# Substitutions in a minibinder against the PKD domain of collagenase ColA

The target was the PKD domain of collagenase ColA from Clostridium perfringens, and the starting design was an 89-residue minibinder. Binding was never measured, and every structure and outcome described here is a computed prediction.

Target sequence: EPKAVIKSDSSVIVEEEINFDGTESKDEDGEIKAYEWDFGDGEKSNEAKATHKYNKTGEYEVKLTVTDNNGGINTESKKIKVVEDKPVE

Starting design: QLFFDEKLKSPEDVKKALDIMEDLLESVKKHTDNPEKARRRLRPIRYYYERIKNIPVDKELRDRIDRVYEDMMYWVEKVEEELEKLEQQ

Predicted structure:
């Protein structure tokens, strides 16, 4: 069975581009054929490395689903905290 | 969700703020090749520090606060050095 691995920052600033890297996902006896990102805000990507930008502060559950060449599927999730970049006086 | 317009009062609030501060510091370390992005991430770390530094907490949380502050100050200096190099180009 494949093993999804999410590589990204865990807290980020609203409106900043964020890199999500799924290329460390592995299958012991095969290869990963497909990636599917769900960024938790209604947006998705099929790239092994994806960029994304959140327009609102909050907590989002990001999911990476990988599919291997044998049809095996695995999903991992990670919470991303999105904060403001300017100080409050 | 952490509300940054409200005063942080409790050790639980401190713990939530520290989680974000530590995550942002890890992001700063990863973006040394983009010092403008790193500097932007340092601002909310200082914002949170100023709000939590005087809240009474146990030794474990106090040690975390002190460590985050020391790390923040180190990276402020490093990021400013990188920005100065870019200005000379």

The binder lay against the target with two helices. From helix 1, Asp23 and Leu24 rested on target Ser11, with Asp23 also hydrogen bonding to it and touching target Ser10, while Ser27 hydrogen bonded to target Asp9. The binder's Ile20 and its loop residue Phe4 both leaned on target Val83.

Helix 2 presented a basic face. Arg40 formed a salt bridge with target Glu16, Arg41 with target Asp9 and Glu16, and Arg43 with target Asp85, while Lys37 hydrogen bonded to the backbone of target Glu17. The binder's Arg40, Arg41 and Pro44 gathered around target Ile13, and Tyr47 lay on target Pro87.

Each design was built on the incumbent, the best one up to that point. Residues belong to the binder unless marked as the target's.

## Design 1: Lys37 to Arg

Summary for Lys37 to Arg: a neutral change in predicted binding. The arginine made the same hydrogen bond from helix 2 to the backbone of target Glu17 as the lysine had, and Arg40 stopped packing against target Glu16. One long, positive donor apparently stood in for another. The starting design remained the incumbent.

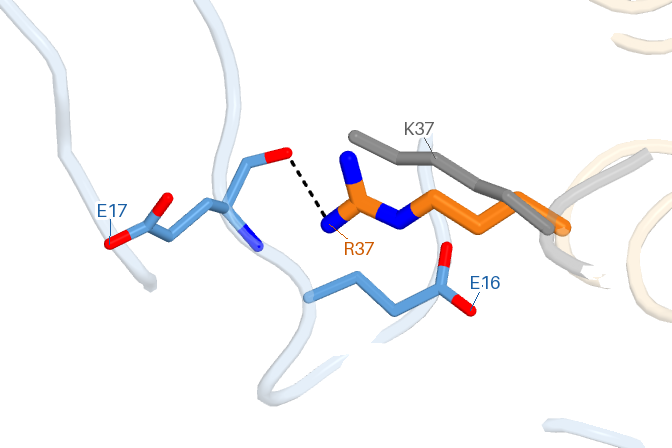
Lys37 to Arg, with the old side chain in gray, the new one in orange, and target Glu16 and Glu17 in blue. Dashes in these pictures mark polar contacts in a single prediction; the discussion ignores those that don't recur across predictions.

## Design 2: Ile20 to Val and Arg46 to Val

Following Ile20 to Val and Arg46 to Val, the complex was predicted to be more stable. On helix 1, the smaller Val20 kept the hydrophobic contact with target Val83 and added one with target Lys81. Position 46 on helix 2 had no lasting contact before or after, though Arg43 now lay against target Lys86. A closer fit may have helped, but neither substitution could be credited alone. Both were carried forward.

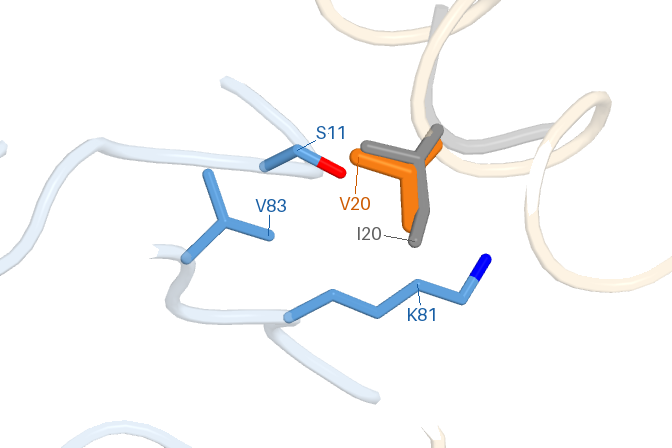
Ile20 to Val beside target Ser11, Lys81 and Val83.

## Design 3: Glu6 to Trp and Leu24 to Trp

Carrying Glu6 to Trp and Leu24 to Trp, the binder formed a far weaker predicted interaction than the incumbent, and could not be placed reliably. Glu6, in a loop, had made no regular contact, whereas Leu24 had sat directly on target Ser11. A bulky indole may not have fitted against that strand, although Trp6 could also have contributed. Neither was kept.

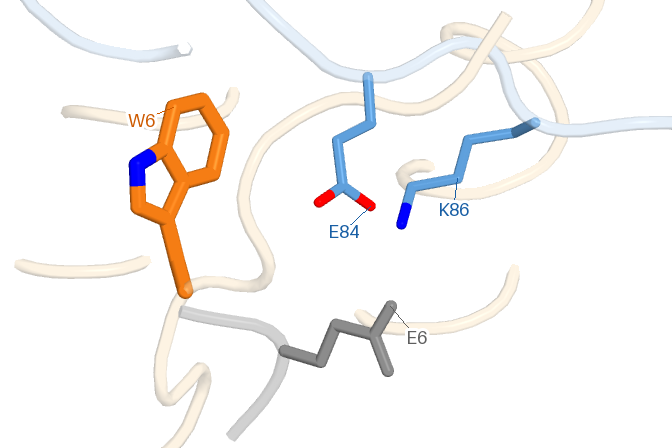
Glu6 to Trp, laid onto the earlier design's pose, near target Glu84 and Lys86.

## Design 4: Arg41 to Gly and Arg43 to Val

Summary for Arg41 to Gly and Arg43 to Val: a large predicted setback, with no dependable bound arrangement. Arg41 had paired with target Asp9 and Glu16 and covered target Ile13. Arg43 had paired with target Asp85 and lain along target Lys86 and Val88. Removing both charges probably cost these salt bridges, and glycine may also have loosened helix 2. The incumbent stood.

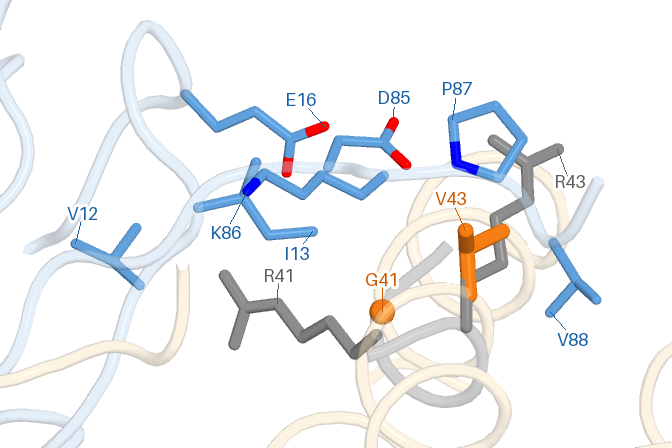
Arg41 to Gly and Arg43 to Val, with target residues including Ile13, Glu16, Asp85 and Lys86.

## Design 5: Val20 to Asn and Arg41 to Asp

Following Val20 to Asn and Arg41 to Asp, the modelled complex was far less stable, and its geometry was uncertain. Asparagine put a polar amide where valine had met target Lys81 and Val83. Aspartate put a negative charge where arginine had bridged target Asp9 and Glu16, making repulsion likely. Either could explain the loss, and both were dropped.

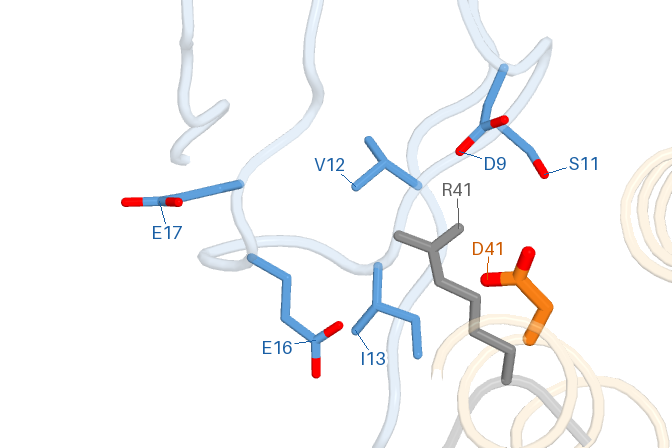
Arg41 to Asp, with target residues including Asp9, Ile13 and Glu16.

## Design 6: Lys37 to Leu and Tyr47 to Arg

With Lys37 to Leu and Tyr47 to Arg, the binder's predicted interaction was weaker than the incumbent's, and no trustworthy placement emerged. In the incumbent, Lys37 only grazed target Glu16, and Tyr47 rested on target Lys86. Leucine removed a positive charge near an acid, while arginine replaced an aromatic ring with a positive charge near a lysine. Both were plausibly unfavorable, and neither was retained.

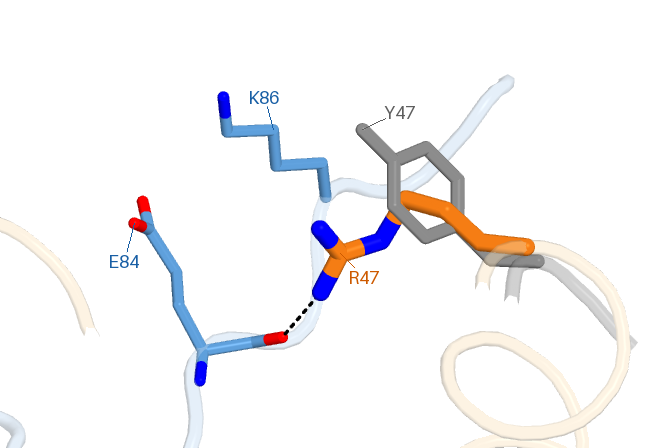
Tyr47 to Arg beside target Glu84 and Lys86.

## Design 7: Glu6 to Asp

Summary for Glu6 to Asp: a predicted improvement. The loop residue kept its charge, became one carbon shorter, and made no persistent contact with the target in either form. Elsewhere, Pro44 lost a contact with target Val83. The contacts did not explain the gain. This design became the incumbent, carrying Asp6, Val20 and Val46.

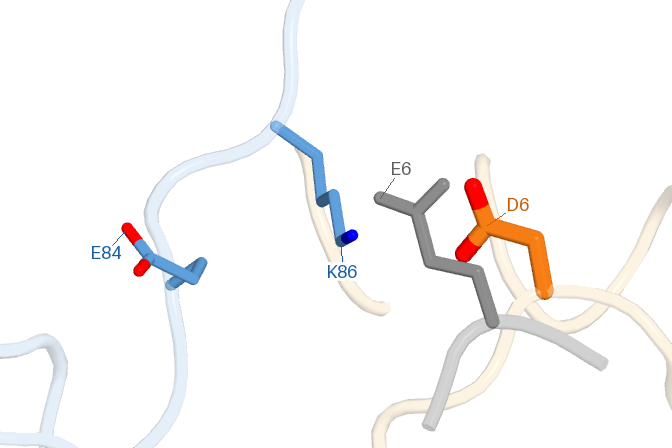
Glu6 to Asp, shown with target Glu84 and Lys86.

## Design 8: Asp6 to Ala and Arg41 to Glu

Following Asp6 to Ala and Arg41 to Glu, the complex was computed to be far less stable, with no well-defined binding mode. Glutamate probably repelled target Asp9 and Glu16, the former partners of Arg41, echoing design 5. Asp6 had held no regular contact, but that position had just proved influential, so alanine could have shared the blame. The incumbent was unchanged.

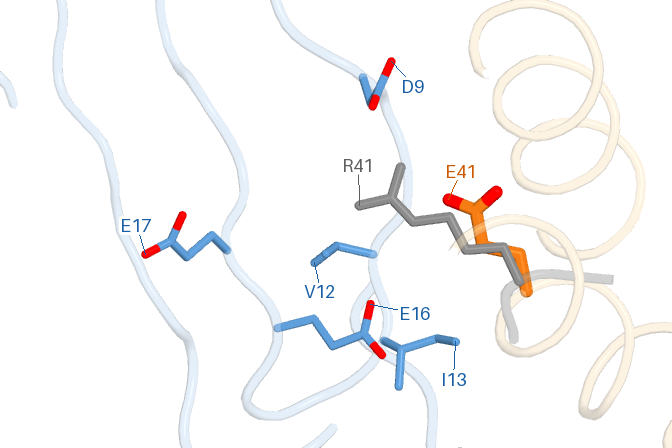
Arg41 to Glu, with target residues including Asp9, Glu16 and Glu17.

## Design 9: Asp23 to Asn

Carrying Asp23 to Asn, the binder was expected to interact more weakly than the incumbent. The amide still lay on target Ser10 and Ser11 and kept the hydrogen bond to the latter, and Leu2 gained a contact with target Lys81. These contacts did not account for the loss. The negative charge itself may have mattered, perhaps as a stronger hydrogen-bond acceptor or through attraction to target Lys81. Asp23 stayed.

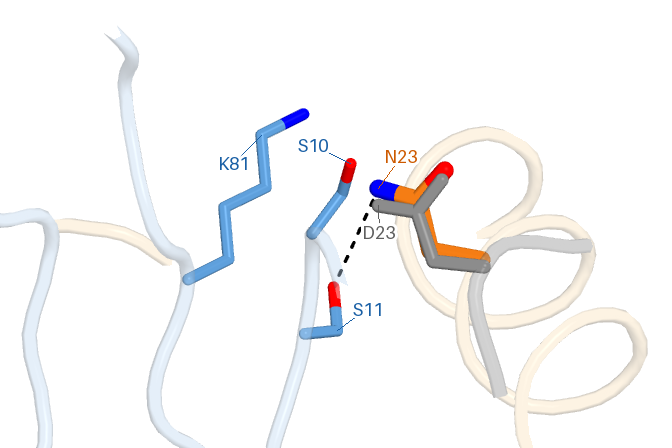
Asp23 to Asn beside target Ser10, Ser11 and Lys81.

## Design 10: Ser27 to Lys and Arg51 to Asn

Summary for Ser27 to Lys and Arg51 to Asn: a large predicted setback that left the binder's position unresolved. Ser27 had hydrogen bonded to target Asp9, while Arg51 on helix 2 had no consistent partner. Lysine might seem a good match for an aspartate, but its long chain may have lacked room. The effect of Asn51 could not be separated out, and both were discarded.

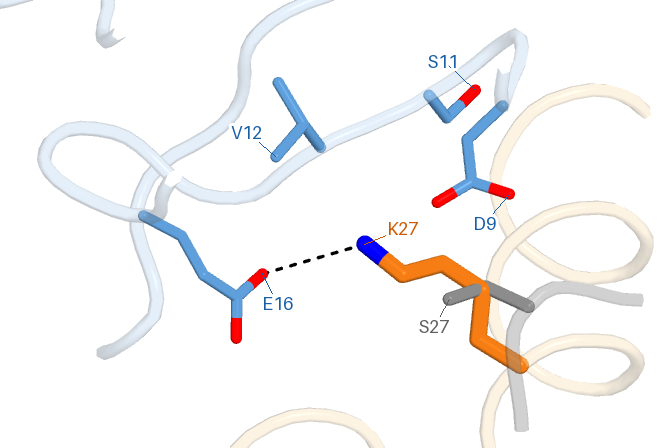
Ser27 to Lys with target Asp9, Ser11, Val12 and Glu16.

## Design 11: Leu24 to Thr and Arg41 to His

Following Leu24 to Thr and Arg41 to His, the predicted complex was less stable. Thr24 hydrogen bonded to target Ser11 where leucine had packed. His41 lay on target Ile13 and bonded to its backbone, but the salt bridges to target Asp9 and Glu16 were gone.

Contacts along helix 1 also changed. Val20 left target Val83, Asp23 traded target Ser11 for target Lys81, Glu26 bonded to target Ser10, and Ser27 settled against target Asp9. The new contacts apparently did not repay the lost ones, and the incumbent stood.

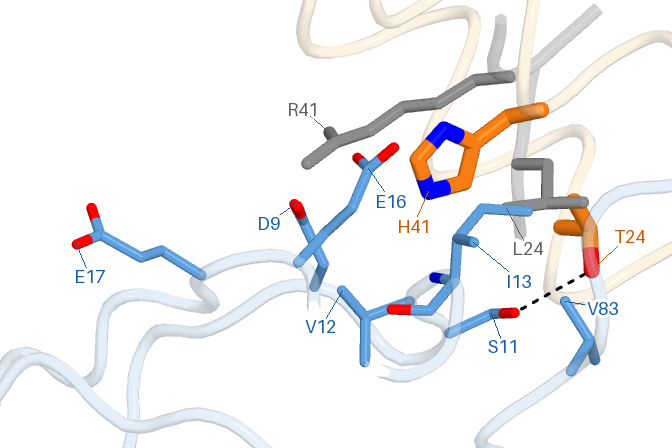
Leu24 to Thr and Arg41 to His, with target residues including Asp9, Ser11, Ile13 and Glu16.

## Design 12: Ser27 to Ala and Lys37 to Arg

Carrying Ser27 to Ala and Lys37 to Arg, the binder formed a far stronger predicted interaction than the incumbent. Ala27 gave up the hydrogen bond to target Asp9 and only brushed it, while the loop residue His31 came to rest there. Where lysine had skimmed target Glu16, Arg37 formed a salt bridge, and it also bonded to the backbone of target Glu17. Arg41 lost its own bridge to target Glu16, and Leu2 reached target Glu59.

Arg37 alone had been neutral in the starting design, so the gain may have depended on Ala27 or on the combination, including the earlier substitutions. Both joined the incumbent.

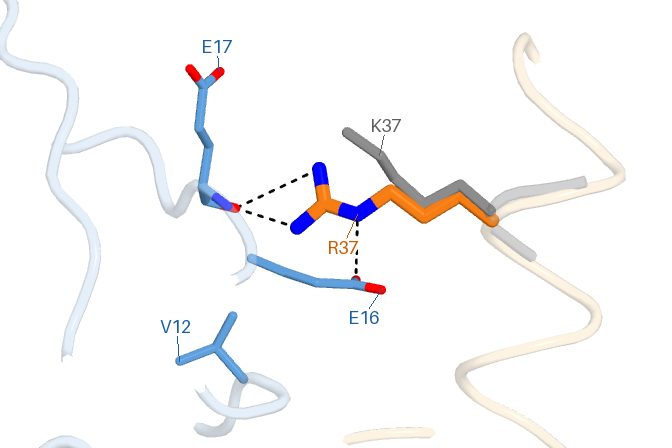
Lys37 to Arg with target Val12, Glu16 and Glu17.

## Design 13: Leu24 to Pro and Arg37 to Glu

Summary for Leu24 to Pro and Arg37 to Glu: a large setback in predicted binding, without a reliable model of the complex. Proline probably distorted helix 1 where leucine had met target Ser11. Glutamate reversed the charge facing target Glu16, and its side chain could not donate a hydrogen bond to the backbone of target Glu17. Neither was adopted.

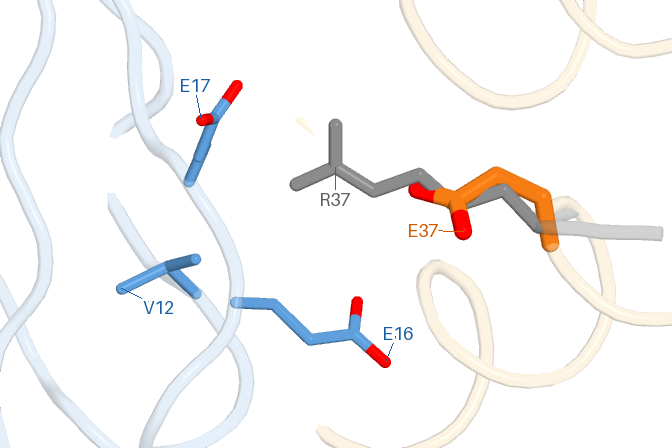
Arg37 to Glu with target Val12, Glu16 and Glu17.

## Design 14: Val20 to Met and Ala27 to Lys

Following Val20 to Met and Ala27 to Lys, the modelled complex was far less stable, and the binder found no clear seat. Both substitutions lengthened side chains on helix 1, one facing target Lys81 and Val83 and the other near target Asp9. Crowding was a plausible cause. Lys27 had again accompanied a large loss, though never by itself. The incumbent was retained.

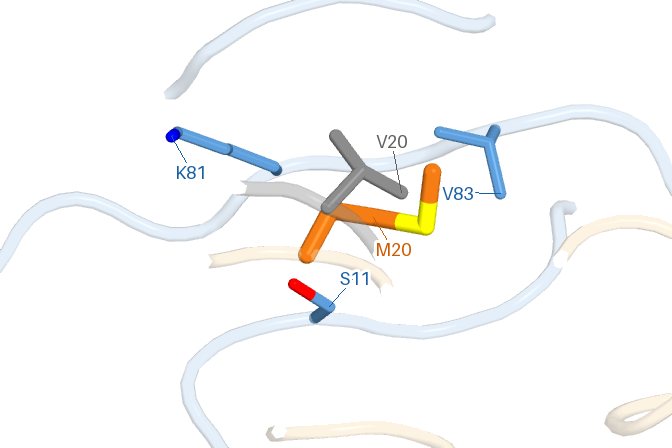
Val20 to Met beside target Ser11, Lys81 and Val83.

## Design 15: Arg37 to Tyr and Arg43 to Tyr

With Arg37 to Tyr and Arg43 to Tyr, the binder's computed interaction was far weaker than the incumbent's. Tyr37 hydrogen bonded to target Asp9 instead of engaging target Glu16 and Glu17. Tyr43 lay on target Pro87, giving up the bridge to target Asp85 and the contacts with target Lys86 and Val88.

Arg40 and Arg41 picked up bridges to target Asp85 and Glu16 respectively, Ala27 replaced His31 against target Asp9, and Pro44 left target Ile13. This reshuffling seemingly could not make up for the lost arginines, and the tyrosines were dropped.

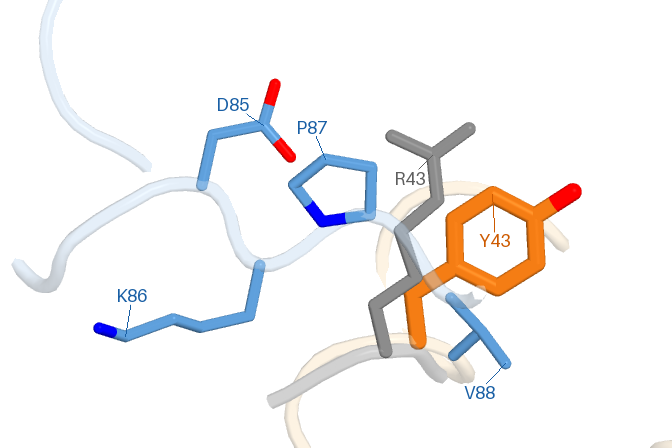
Arg43 to Tyr with target Asp85, Lys86, Pro87 and Val88.

## Design 16: Pro44 to Tyr and Tyr47 to Gln

Summary for Pro44 to Tyr and Tyr47 to Gln: a large predicted setback. Pro44 had touched target Ile13 and Lys86, whereas Tyr44 reached target Val83. Gln47 rested on target Pro87 rather than target Lys86, which also lost its contact with Arg43 and its salt bridge with Asp5. Leu24 gained target Val12 and Ile13, and Arg40 bridged to target Asp85, but releasing target Lys86 probably outweighed these additions. The incumbent stood.

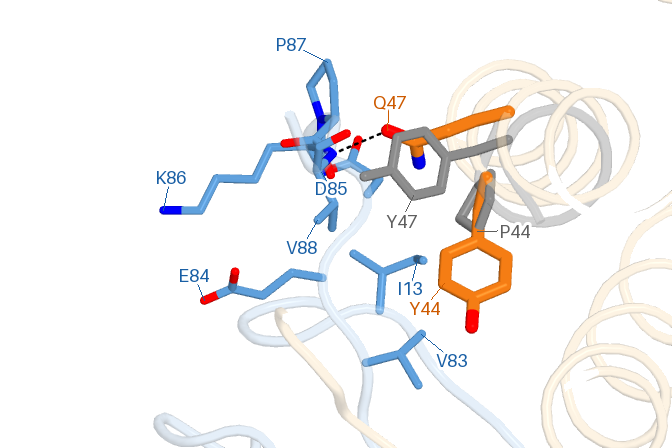
Pro44 to Tyr and Tyr47 to Gln, with target residues including Ile13, Val83, Lys86 and Pro87.

## Design 17: Arg40 to Tyr and Arg43 to Glu

Following Arg40 to Tyr and Arg43 to Glu, the complex was predicted to be far less stable, and its arrangement was in doubt. Tyrosine could not reproduce the salt bridge from Arg40 to target Glu16, and glutamate put a like charge where Arg43 had paired with target Asp85. Helix 2 had probably lost much of its charge complementarity. Neither substitution was kept.

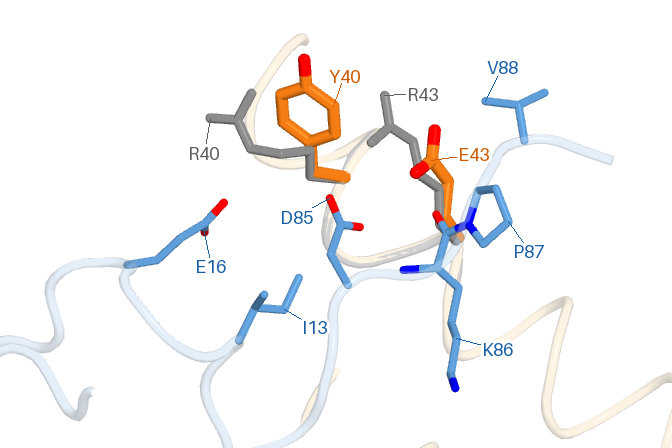
Arg40 to Tyr and Arg43 to Glu, laid onto the earlier design's pose, with target residues including Glu16, Asp85 and Lys86.

## The final design and what the target wants

Design 12 was the best overall. It differed from the start by Glu6 to Asp, Ile20 to Val, Ser27 to Ala, Lys37 to Arg and Arg46 to Val. Its predicted binding was far better than the starting design's, and its interface was modelled with confidence.

Final design: QLFFDDKLKSPEDVKKALDVMEDLLEAVKKHTDNPERARRRLRPIVYYYERIKNIPVDKELRDRIDRVYEDMMYWVEKVEEELEKLEQQ

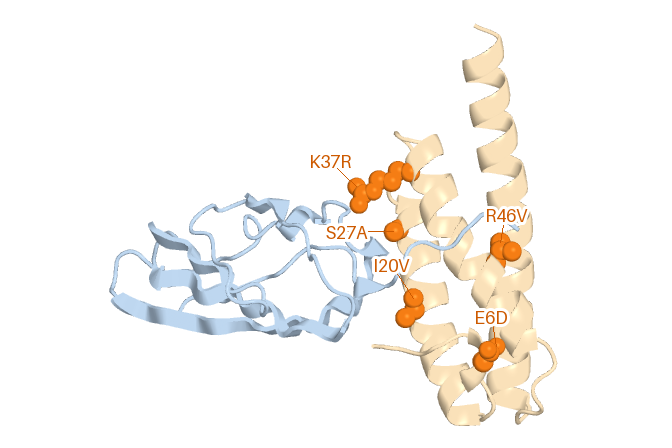
The whole final complex, with the target in pale blue, the binder in pale orange, and the side chains that differ from the start as orange spheres.

The predictions favored an arginine-rich helix 2 facing the target's acidic loops, with Arg37 and Arg40 on target Glu16 and Arg43 on target Asp85. They also favored keeping Arg41. It was not among the final contacts, yet every design replacing it fared worse, always alongside another substitution. Compact Pro44 covered target Ile13 and joined aromatic Tyr47, Arg43 and acidic Asp5 around target Lys86.

On helix 1, the predictions favored modest side chains: valine at 20 against target Lys81 and Val83, leucine at 24 on target Ser11, and alanine at 27 in company with Arg37. Position 23 did better as aspartate than as asparagine, and in the final design it hydrogen bonded to target Ser11 and bridged to target Lys81. Lys30 and His31 engaged target Asp9, and Leu2 lay on target Glu59 and Val83. Aspartate was preferred to glutamate at position 6 for no visible reason.

The predictions argued against acidic or neutral replacements for the interface arginines, long or bulky side chains at 20, 24, 27 and 44, proline within helix 1, and loss of the ring at 47. Most of these warnings came from paired substitutions, so they are firmer as a pattern than for any single position.